# Fitting an antibody to an EF-Tu/EF1A C-terminal domain

The surface covered by the binder ran from the target's N-terminal M1 and F2, along a loop from L8 to P15, and across to a second loop from F36 to P42. Strand residues I56, Q58, T78 and E99, along with the loop residue L80, completed the patch. The target was a bacterial protein containing a translation elongation factor EF-Tu/EF1A C-terminal domain, and the binder was an antibody Fv.

Target sequence: MFSFTDNLDIVDNKPIVVLAKIAMAPTDKGGRIGPFTKGLRPNHNFGSEEDRIFYIGQIEVPESEWVYPGETRELSITFLNARGLAEMLTPGRTWRIQEGPKLIGTGTVIAIE

Starting design: VH: QVQLQESGPGLVAPSQSLSITCTVSGFSLTTFDVNWVRQPPGKGLEWLGMIDYLGNTAYNSALKSRLSISKDNSKSQVFLKMNSLHTDDTARYYCARFEFLKGFYWGQGTTLTVSS VL: DIVLTQSPASLSASVGETVTITCRASGNINNLFAWYQQKQGKSPQLLVYYADELADGVPSRFSGSGSGTQYSLKINSLQPEDFGSYYCQHLLLYPTTFGGGTKLEIK

This is the structural model for those sequences.
């Protein structure tokens, strides 16, 4: 579930599934302390660092796999289809992946599923 | 295998404080939100509050002044504290994992009786 | 806060009948919505999620429908094991809330 800092203007009852290159920041460069697996739902920022536009999406990691700080993986992201999101989800689009103010990685759209 | 197990005191006097522990296994508190829900005997479900994977909390507005939720990620434990107990707080207390787009995966619950 | 008004509060039906339980939200919840079944003495179990998706292992006689502010759970060809309580929940944002429940009794 979500907060008022998230874009809750959902315009379609079907999520958008995106294949993306997910590059996790190393721990010593401000990334997460530990790895993650199935279930992570960080903040997705498609705006500038100062113009926060947060979209709701779960990073899909196969059960029993772990993604470590410093890794780059091709992973699916399941986004809630909020107003404005579908127009931004085009191949090559990049965005910031955050936990609050902390930049934990970046995403780059590969394909829309 | 995902499991949530609640443990608490069973019986507490009015005006005292409740402390219930939710011990989880099969998932990490650093990636999932945990919610608390209670159910008085013969009555419906009442959401109490949550702690998200980052440690932010939210509470039922009617109970907010009496509730505190915290966790210890390294021990896989989530804690519910409720102050100033009344007999109307008698209920079965559940912790639940939030599943994105799905809903709650529930523990078995633990019964609290508030009685003199 | 989003309020869920669930109806009916109680319902009696015979084995083989079809029943419908409804849940109305005070604001649009965009299918971020679940139904739970709770048998006597047990924890709630997820039955339907995202308004119309069946949880794993749930028989096809159950179906969910609706959008926006209006949602329904339908049980076709009611079986003896279907008696118990049913709850709706919105999952749009915290605070999440539940409907008041429907107790389904088999005649």
């Amino acid at each position: 579930m979500f907060s008022f800092t998230d874009n809750l203007d959902i315009v379609d009852n079907k999520p958008i599934v995106v294949l993306a290159k997910i590059a996790m920041a190393p721990t010593d460069k401000g990334g997460r302390i530990g790895p993650f697996t199935k279930g992570l739902r960080p903040n997705h920022n498609f705006g500038s660092e100062e113009d926060r536009i947060f979209y709701i999406g779960q990073i899909e990691v196969p059960e029993s796999e772990w993604v470590y700080p410093g890794e780059t993986r091709e992973l699916s992201i399941t986004f809630l289809n909020a107003r404005g999101l579908a127009e931004m989800l085009t191949p090559g689009r990049t965005w910031r992946i955050q936990e609050g103010p902390k930049l934990i990685g970046t995403g780059t759209v590969i394909a829309i599923e | 295998q995902v499991q949530l197990q609640e443990s608490g005191p069973g019986l507490v006097a009015p005006s005292q404080s409740l402390s219930i522990t939710c011990t989880v296994s099969g998932f990490s508190l650093t990636t999932f939100d945990v919610n608390w829900v209670r159910q008085p005997p013969g009555k419906g479900l009442e959401w109490l509050g949550m702690i998200d994977y980052l440690g932010n909390t939210a509470y039922n507005s009617a109970l907010k002044s009496r509730l505190s939720i915290s966790k210890d990620n390294s021990k896989s434990q989530v804690f519910l504290k409720m102050n100033s107990l009344h007999t109307d707080d008698t209920a079965r207390y559940y912790c639940a994992r939030f599943e994105f787009l799905k809903g709650f995966y529930w523990g078995q619950g633990t019964t609290l009786t508030v009685s003199s | 806060d989003i309020v869920l008004t669930q109806s009916p509060a109680s319902l009696s039906a015979s084995v083989g009948e079809t029943v419908t339980i409804t849940c109305r939200a005070s604001g649009n919840i965009n299918n971020l919505f679940a139904w739970y079944q709770q048998k006597q003495g047990k924890s709630p179990q997820l039955l339907v999620y995202y308004a119309d998706e069946l949880a794993d292992g749930v028989p096809s006689r159950f179906s969910g429908s609706g959008s926006g502010t209006q949602y329904s759970l339908k049980i076709n060809s009611l079986q003896p094991e279907d008696f118990g309580s049913y709850y709706c929940q919105h999952l749009l944002l915290y605070p999440t809330t539940f409907g008041g429940g429907t107790k389904l009794e088999i005649k």

Binder residues are marked VH or VL and numbered sequentially along each chain, while unmarked residues belong to the target. Every structure was computed, and every verdict on binding is a prediction from the modelled interface, not a measurement.

## Design 1: Y to D at VL position 94

The predicted verdict on this swap was an improved binder. Tyrosine and aspartate both lay against M1, and VH Y53 lost its contact with R41. An acid might suit the target's positively charged amino terminus, but the contacts did not establish this. The design became the running best.

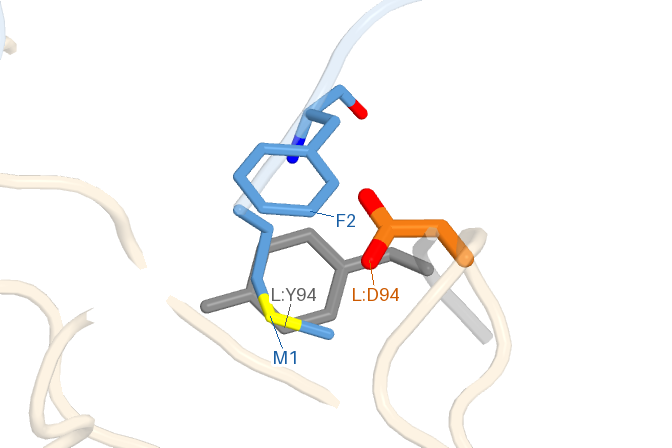
Y to D at VL position 94 beside M1 and F2, with the old side chain gray, the new one orange and target residues blue. In every panel, a dashed line is a polar contact in that particular model; the text follows the consensus of the predictions, so the two can differ.

## Design 2: L to F at VH position 54

This swap pushed predicted binding downward. The ring rested on E99, as leucine had. VH Y53 regained R41, and VH F104 and VL L91 reached M1, but VH M50 left M1 and VH D33 lost a hydrogen bond to its backbone. These shifts offered no clear cause, and leucine stayed.

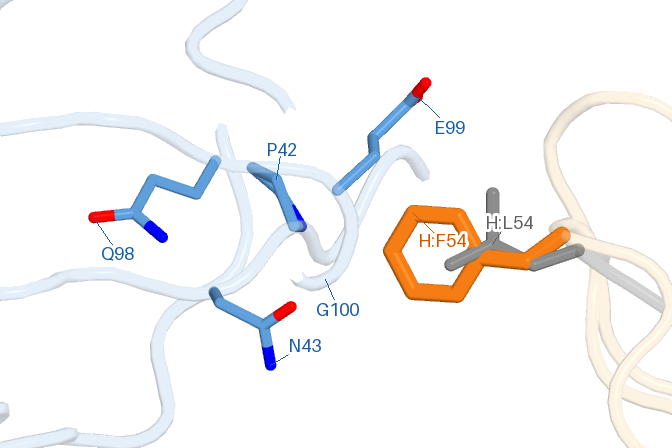
L to F at VH position 54, near P42, E99 and G100.

## Design 3: F to W at VH position 98, L to D at VL position 93

Modelled binding with this pair worsened. Tryptophan extended the contact at VH 98 from M1 to F2 and R41, while VL D93 gave up leucine's hold on L8. VH D33 also lost its bond to M1. Either crowding or the missing hydrophobic contact could have been responsible, and neither swap was kept.

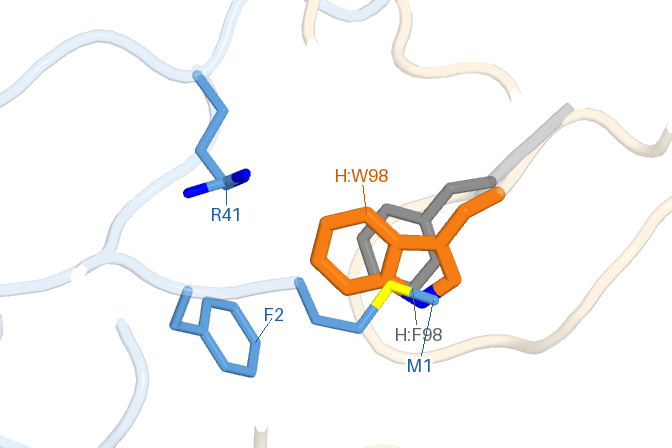
F to W at VH position 98, with M1, F2 and R41.

## Design 4: D to F at VL position 94

With this swap applied, expected binding stayed about flat. Phenylalanine met M1 as aspartate had, while VH F104 gained contact with M1 and VH D33 and VH M50 lost it. Since a neutral ring did as well as the acid, charge alone could not explain design 1. Aspartate remained.

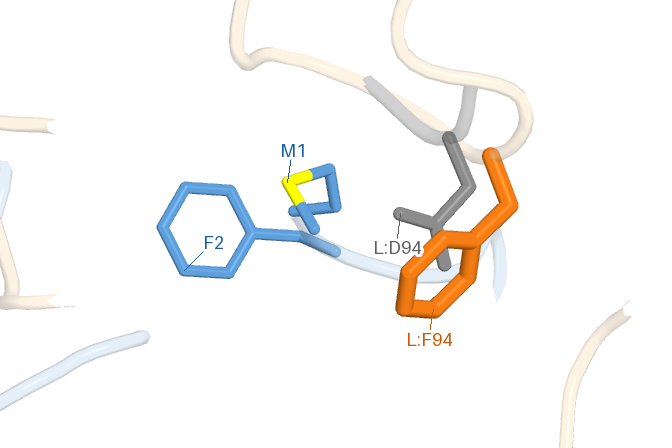
D to F at VL position 94, next to M1 and F2.

## Design 5: L to F at VH position 101

This variant showed a large loss in predicted affinity. Leucine had touched L80, and phenylalanine added P15, T78 and F79, but neighbouring VH F100 came off T78. The bigger side chain may have disturbed the seating of CDR-H3, so leucine was retained. More contacts did not mean a better fit.

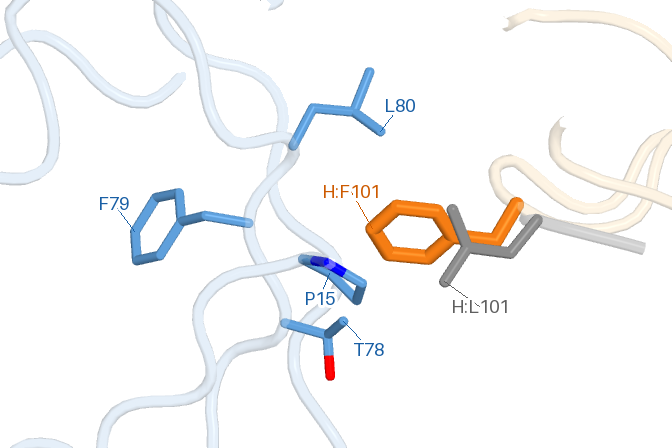
L to F at VH position 101, among P15, T78, F79 and L80.

## Design 6: Y to R at VH position 53, Y to N at VL position 50

Computed affinity after these swaps stood far below that of the running best. VH Y53 had lain against L40 and hydrogen-bonded to E99. Arginine instead bonded to the backbone of R41, bringing positive charges together. VL N50 only grazed N13, losing tyrosine's backbone bond there and its contact with P15. Repulsion and lost packing were both plausible causes, and both tyrosines stayed.

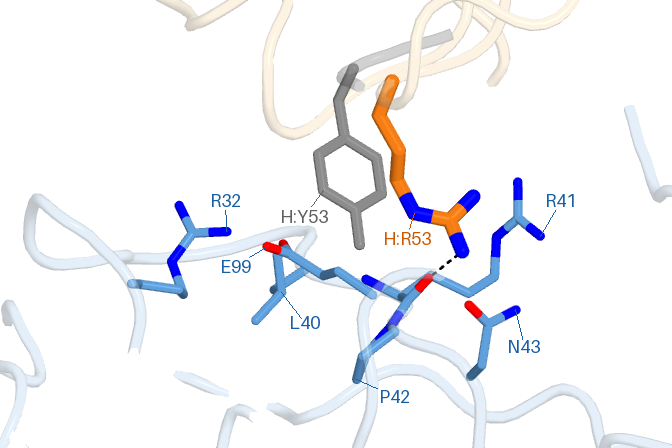
Y to R at VH position 53, near L40, R41 and E99.

## Design 7: D to F at VH position 33

The prediction here was an impaired binder. Aspartate had formed a salt bridge with R41 and a hydrogen bond to the M1 backbone. Phenylalanine could lean on R41 but make neither bond, which probably outweighed a new bond from VH T31 to the K38 backbone. Aspartate was kept.

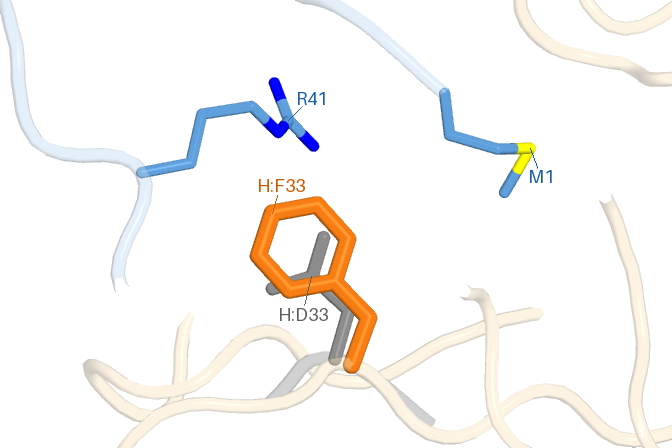
D to F at VH position 33, with M1 and R41.

## Design 8: T to Y at VH position 30, T to D at VL position 96

Together these swaps moved predicted binding upward. VH Y30 only brushed R32 and L40, like the threonine before it, and VL D96 lost steady contact with M1. The gains lay elsewhere: VL L91 met F2 and formed a backbone hydrogen bond with it, and VH F104 reached M1, although VL L93 left L8. The target's N-terminus may have settled more favorably. Both swaps entered the running best.

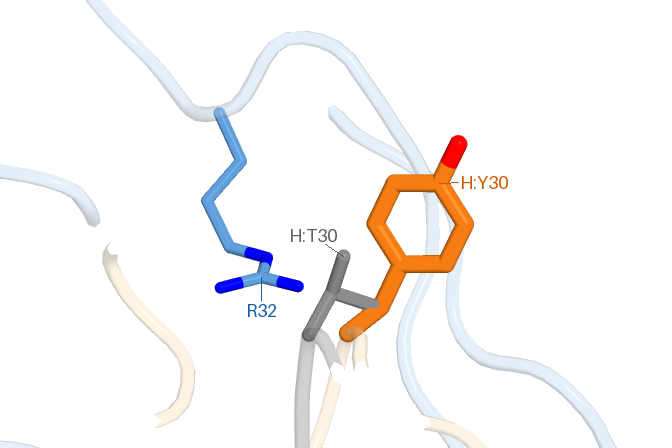
T to Y at VH position 30, beside R32.

## Design 9: F to L at VH position 32, F to Y at VH position 98

Predicted binding with this pair roughly held. VH L32 kept G39 but lost K38, and VH Y98 kept F2 but lost M1. New hydrogen bonds from VH Y30 to R32 and from VH T31 to T37 may have compensated. The running best was unchanged.

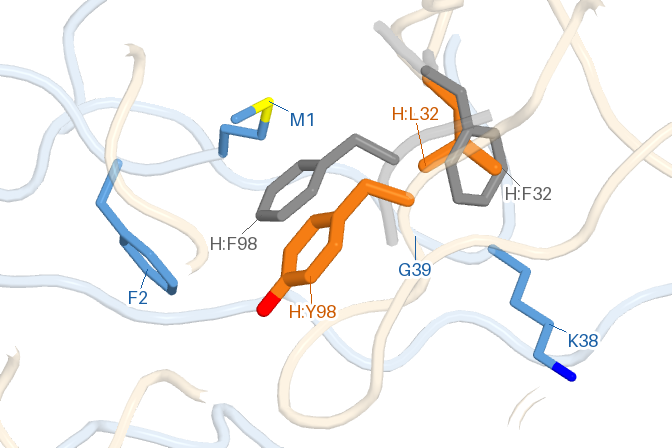
F to L at VH position 32 and F to Y at VH position 98, with M1, F2, K38 and G39.

## Design 10: T to K at VH position 31, Q to F at VL position 89

When these swaps were applied, expected binding went down steeply. VH T31 had rested on L40, and VL Q89 had just reached M1. The new complex could not be placed reliably, so its contacts were unknown. Lysine near K38, or a bulky ring near the junction of VH and VL, might have been at fault. Both were dropped.

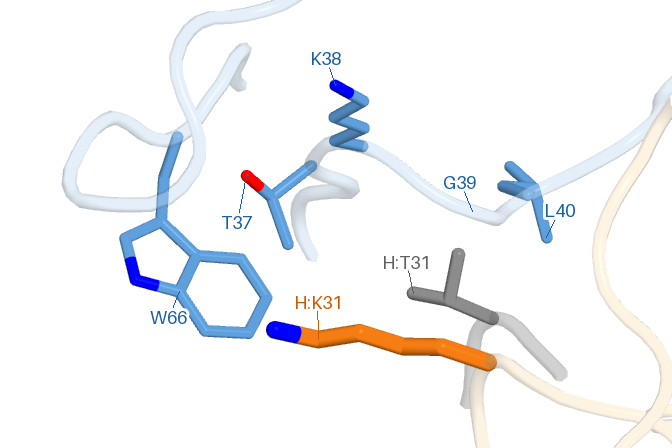
T to K at VH position 31, by T37, K38, G39 and L40.

## Design 11: D to N at VH position 33, F to Y at VH position 104, Y to F at VL position 50

This variant registered a loss in modelled affinity. VH D33 had only skimmed M1 in the running best, and asparagine only skimmed R41. VH Y104 lost phenylalanine's contact with M1, and VH F100 left F2. VL F50 touched N13 and L80 but lacked the hydroxyl for bonding to the N13 backbone. The blame could not be divided, and none was kept.

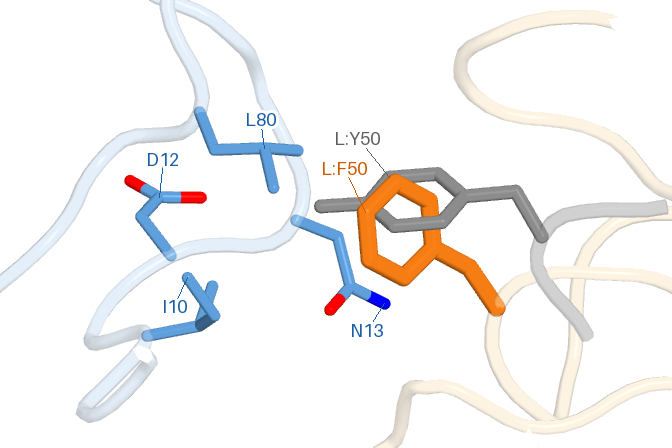
Y to F at VL position 50, near I10, D12, N13 and L80.

## Design 12: T to I at VH position 31, N to F at VL position 30, D to Y at VL position 94

Predicted affinity after these swaps stood above that of the running best. Where threonine had touched only L40, VH I31 also covered F36, T37 and G39. VL F30 traded a bond to the L8 backbone for packing along I10, V11, D12 and N13. VL Y94 reached M1 and F2, where aspartate no longer held steady contact, and the salt bridge from VH D33 to R41 returned. Broader nonpolar coverage probably helped, and all three swaps were carried forward.

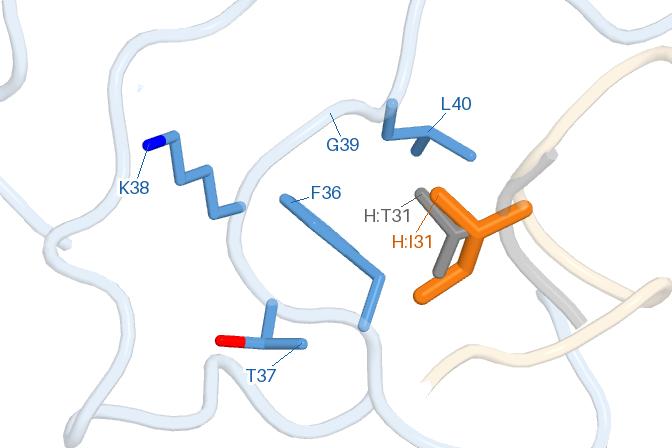
T to I at VH position 31, against the loop from F36 to L40.

## Design 13: F to Y at VL position 30, D to T at VL position 96

The computed verdict was a weaker binder. VL Y30 retained only I10, while VL T96 recovered contact with M1. The hydroxyl may have kept the ring from lying along the loop, but threonine also undid part of design 8, so the cause remained open. Neither swap was kept.

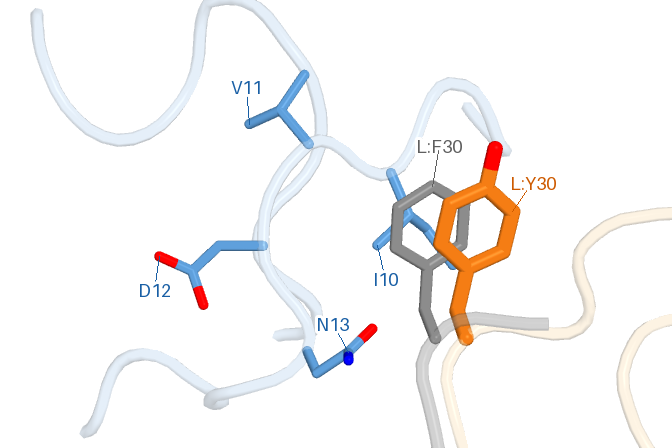
F to Y at VL position 30, along I10, V11, D12 and N13.

## Design 14: I to V at VH position 31

This swap lowered predicted binding. Valine, one carbon smaller, held G39 and L40 but no longer reached F36 or T37. Because it was the only change, it suggested that isoleucine's extra reach mattered. Isoleucine stayed.

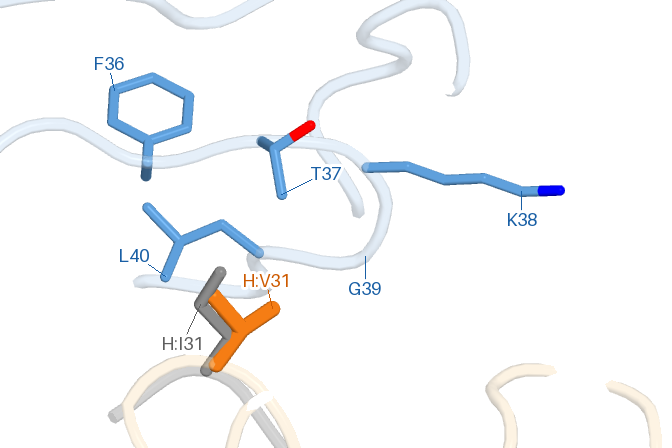
I to V at VH position 31, facing F36, T37, G39 and L40.

## Design 15: L to F at VH position 54

Modelled binding with this swap stayed about the same. The ring again simply replaced leucine on E99. VH Y53 gained P42 and VL T97 gained M1, while VL Y94 lost F2. The swap had fared worse in design 2, so its cost seemed to depend on the surrounding design. Leucine remained.

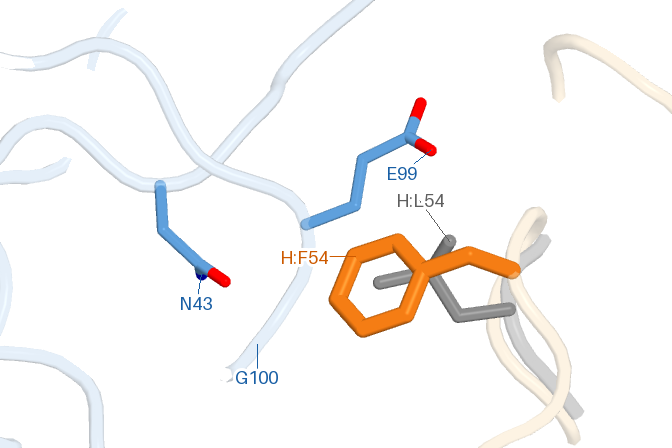
L to F at VH position 54, near N43, E99 and G100.

## Design 16: F to Q at VH position 100, F to L at VL position 30, L to V at VL position 91

With these swaps in place, expected binding fell sharply, and no trustworthy complex emerged. VH F100 had nestled among F2, R41, I56, Q58, T78 and L80, VL F30 had covered I10 to N13, and VL L91 had grazed F2. Losing the central ring was a likely cause, though it was not isolated. All were discarded.

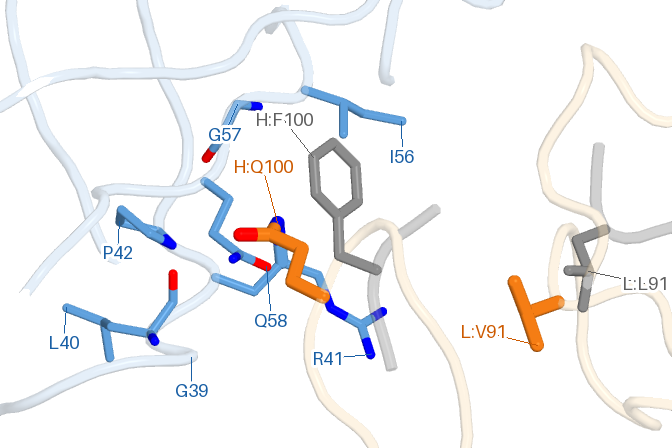
F to Q at VH position 100 and L to V at VL position 91, with R41, I56 and Q58.

## Design 17: F to Y at VH position 32

This variant gave essentially no change in predicted affinity. Tyrosine preserved the contact with G39 and added a hydrogen bond to the K38 backbone. That bond may only have replaced one with water, and phenylalanine stayed.

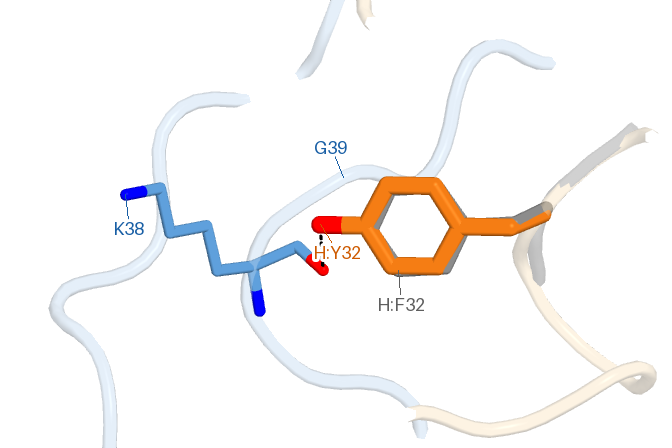
F to Y at VH position 32, beside K38 and G39.

## The resulting design

Design 12 was the overall best, with a confidently modelled interface and far better predicted binding than the start. It carried VH Y30, VH I31, VL F30 and VL D96, while VL 94 had returned to tyrosine.

Final design: VH: QVQLQESGPGLVAPSQSLSITCTVSGFSLYIFDVNWVRQPPGKGLEWLGMIDYLGNTAYNSALKSRLSISKDNSKSQVFLKMNSLHTDDTARYYCARFEFLKGFYWGQGTTLTVSS VL: DIVLTQSPASLSASVGETVTITCRASGNIFNLFAWYQQKQGKSPQLLVYYADELADGVPSRFSGSGSGTQYSLKINSLQPEDFGSYYCQHLLLYPDTFGGGTKLEIK

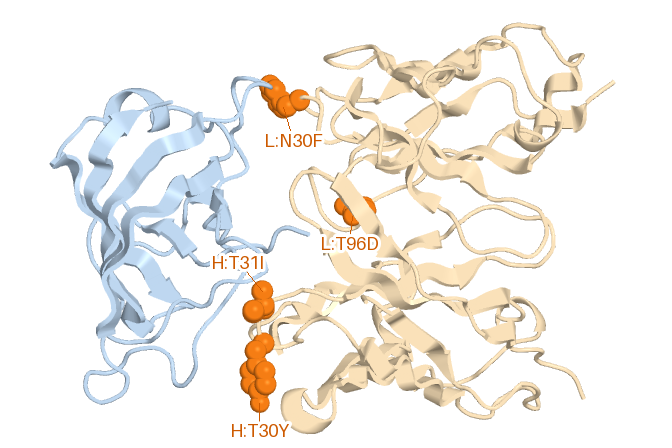
The whole final complex, with the target pale blue, the binder pale orange and side chains that differ from the start as orange spheres.

## What this target asked of a binder

The predictions favored nonpolar side chains of the right size, supported by a few polar bonds. Single swaps gave the firmest evidence, favoring isoleucine over valine at VH 31 along F36 to L40, aspartate at VH 33 opposite R41, and leucine over phenylalanine at VH 101.

Contacts and combined swaps pointed to phenylalanine at VH 100 in the centre and at VL 30 along I10 to N13, and to tyrosines at VH 53 and VL 50 for bonding to E99 and N13. They also supported rings at VH 98 and VH 104 against M1, and aspartate at VL 96 despite its lack of steady contact. VH 32 and VL 94 appeared more tolerant.

The predictions argued against extra bulk at VH 101, which also brought no benefit at VH 54. More tentatively, they argued against positive charges near K38 and R41, and against giving up the rings at VH 100, VH 53 and VL 50.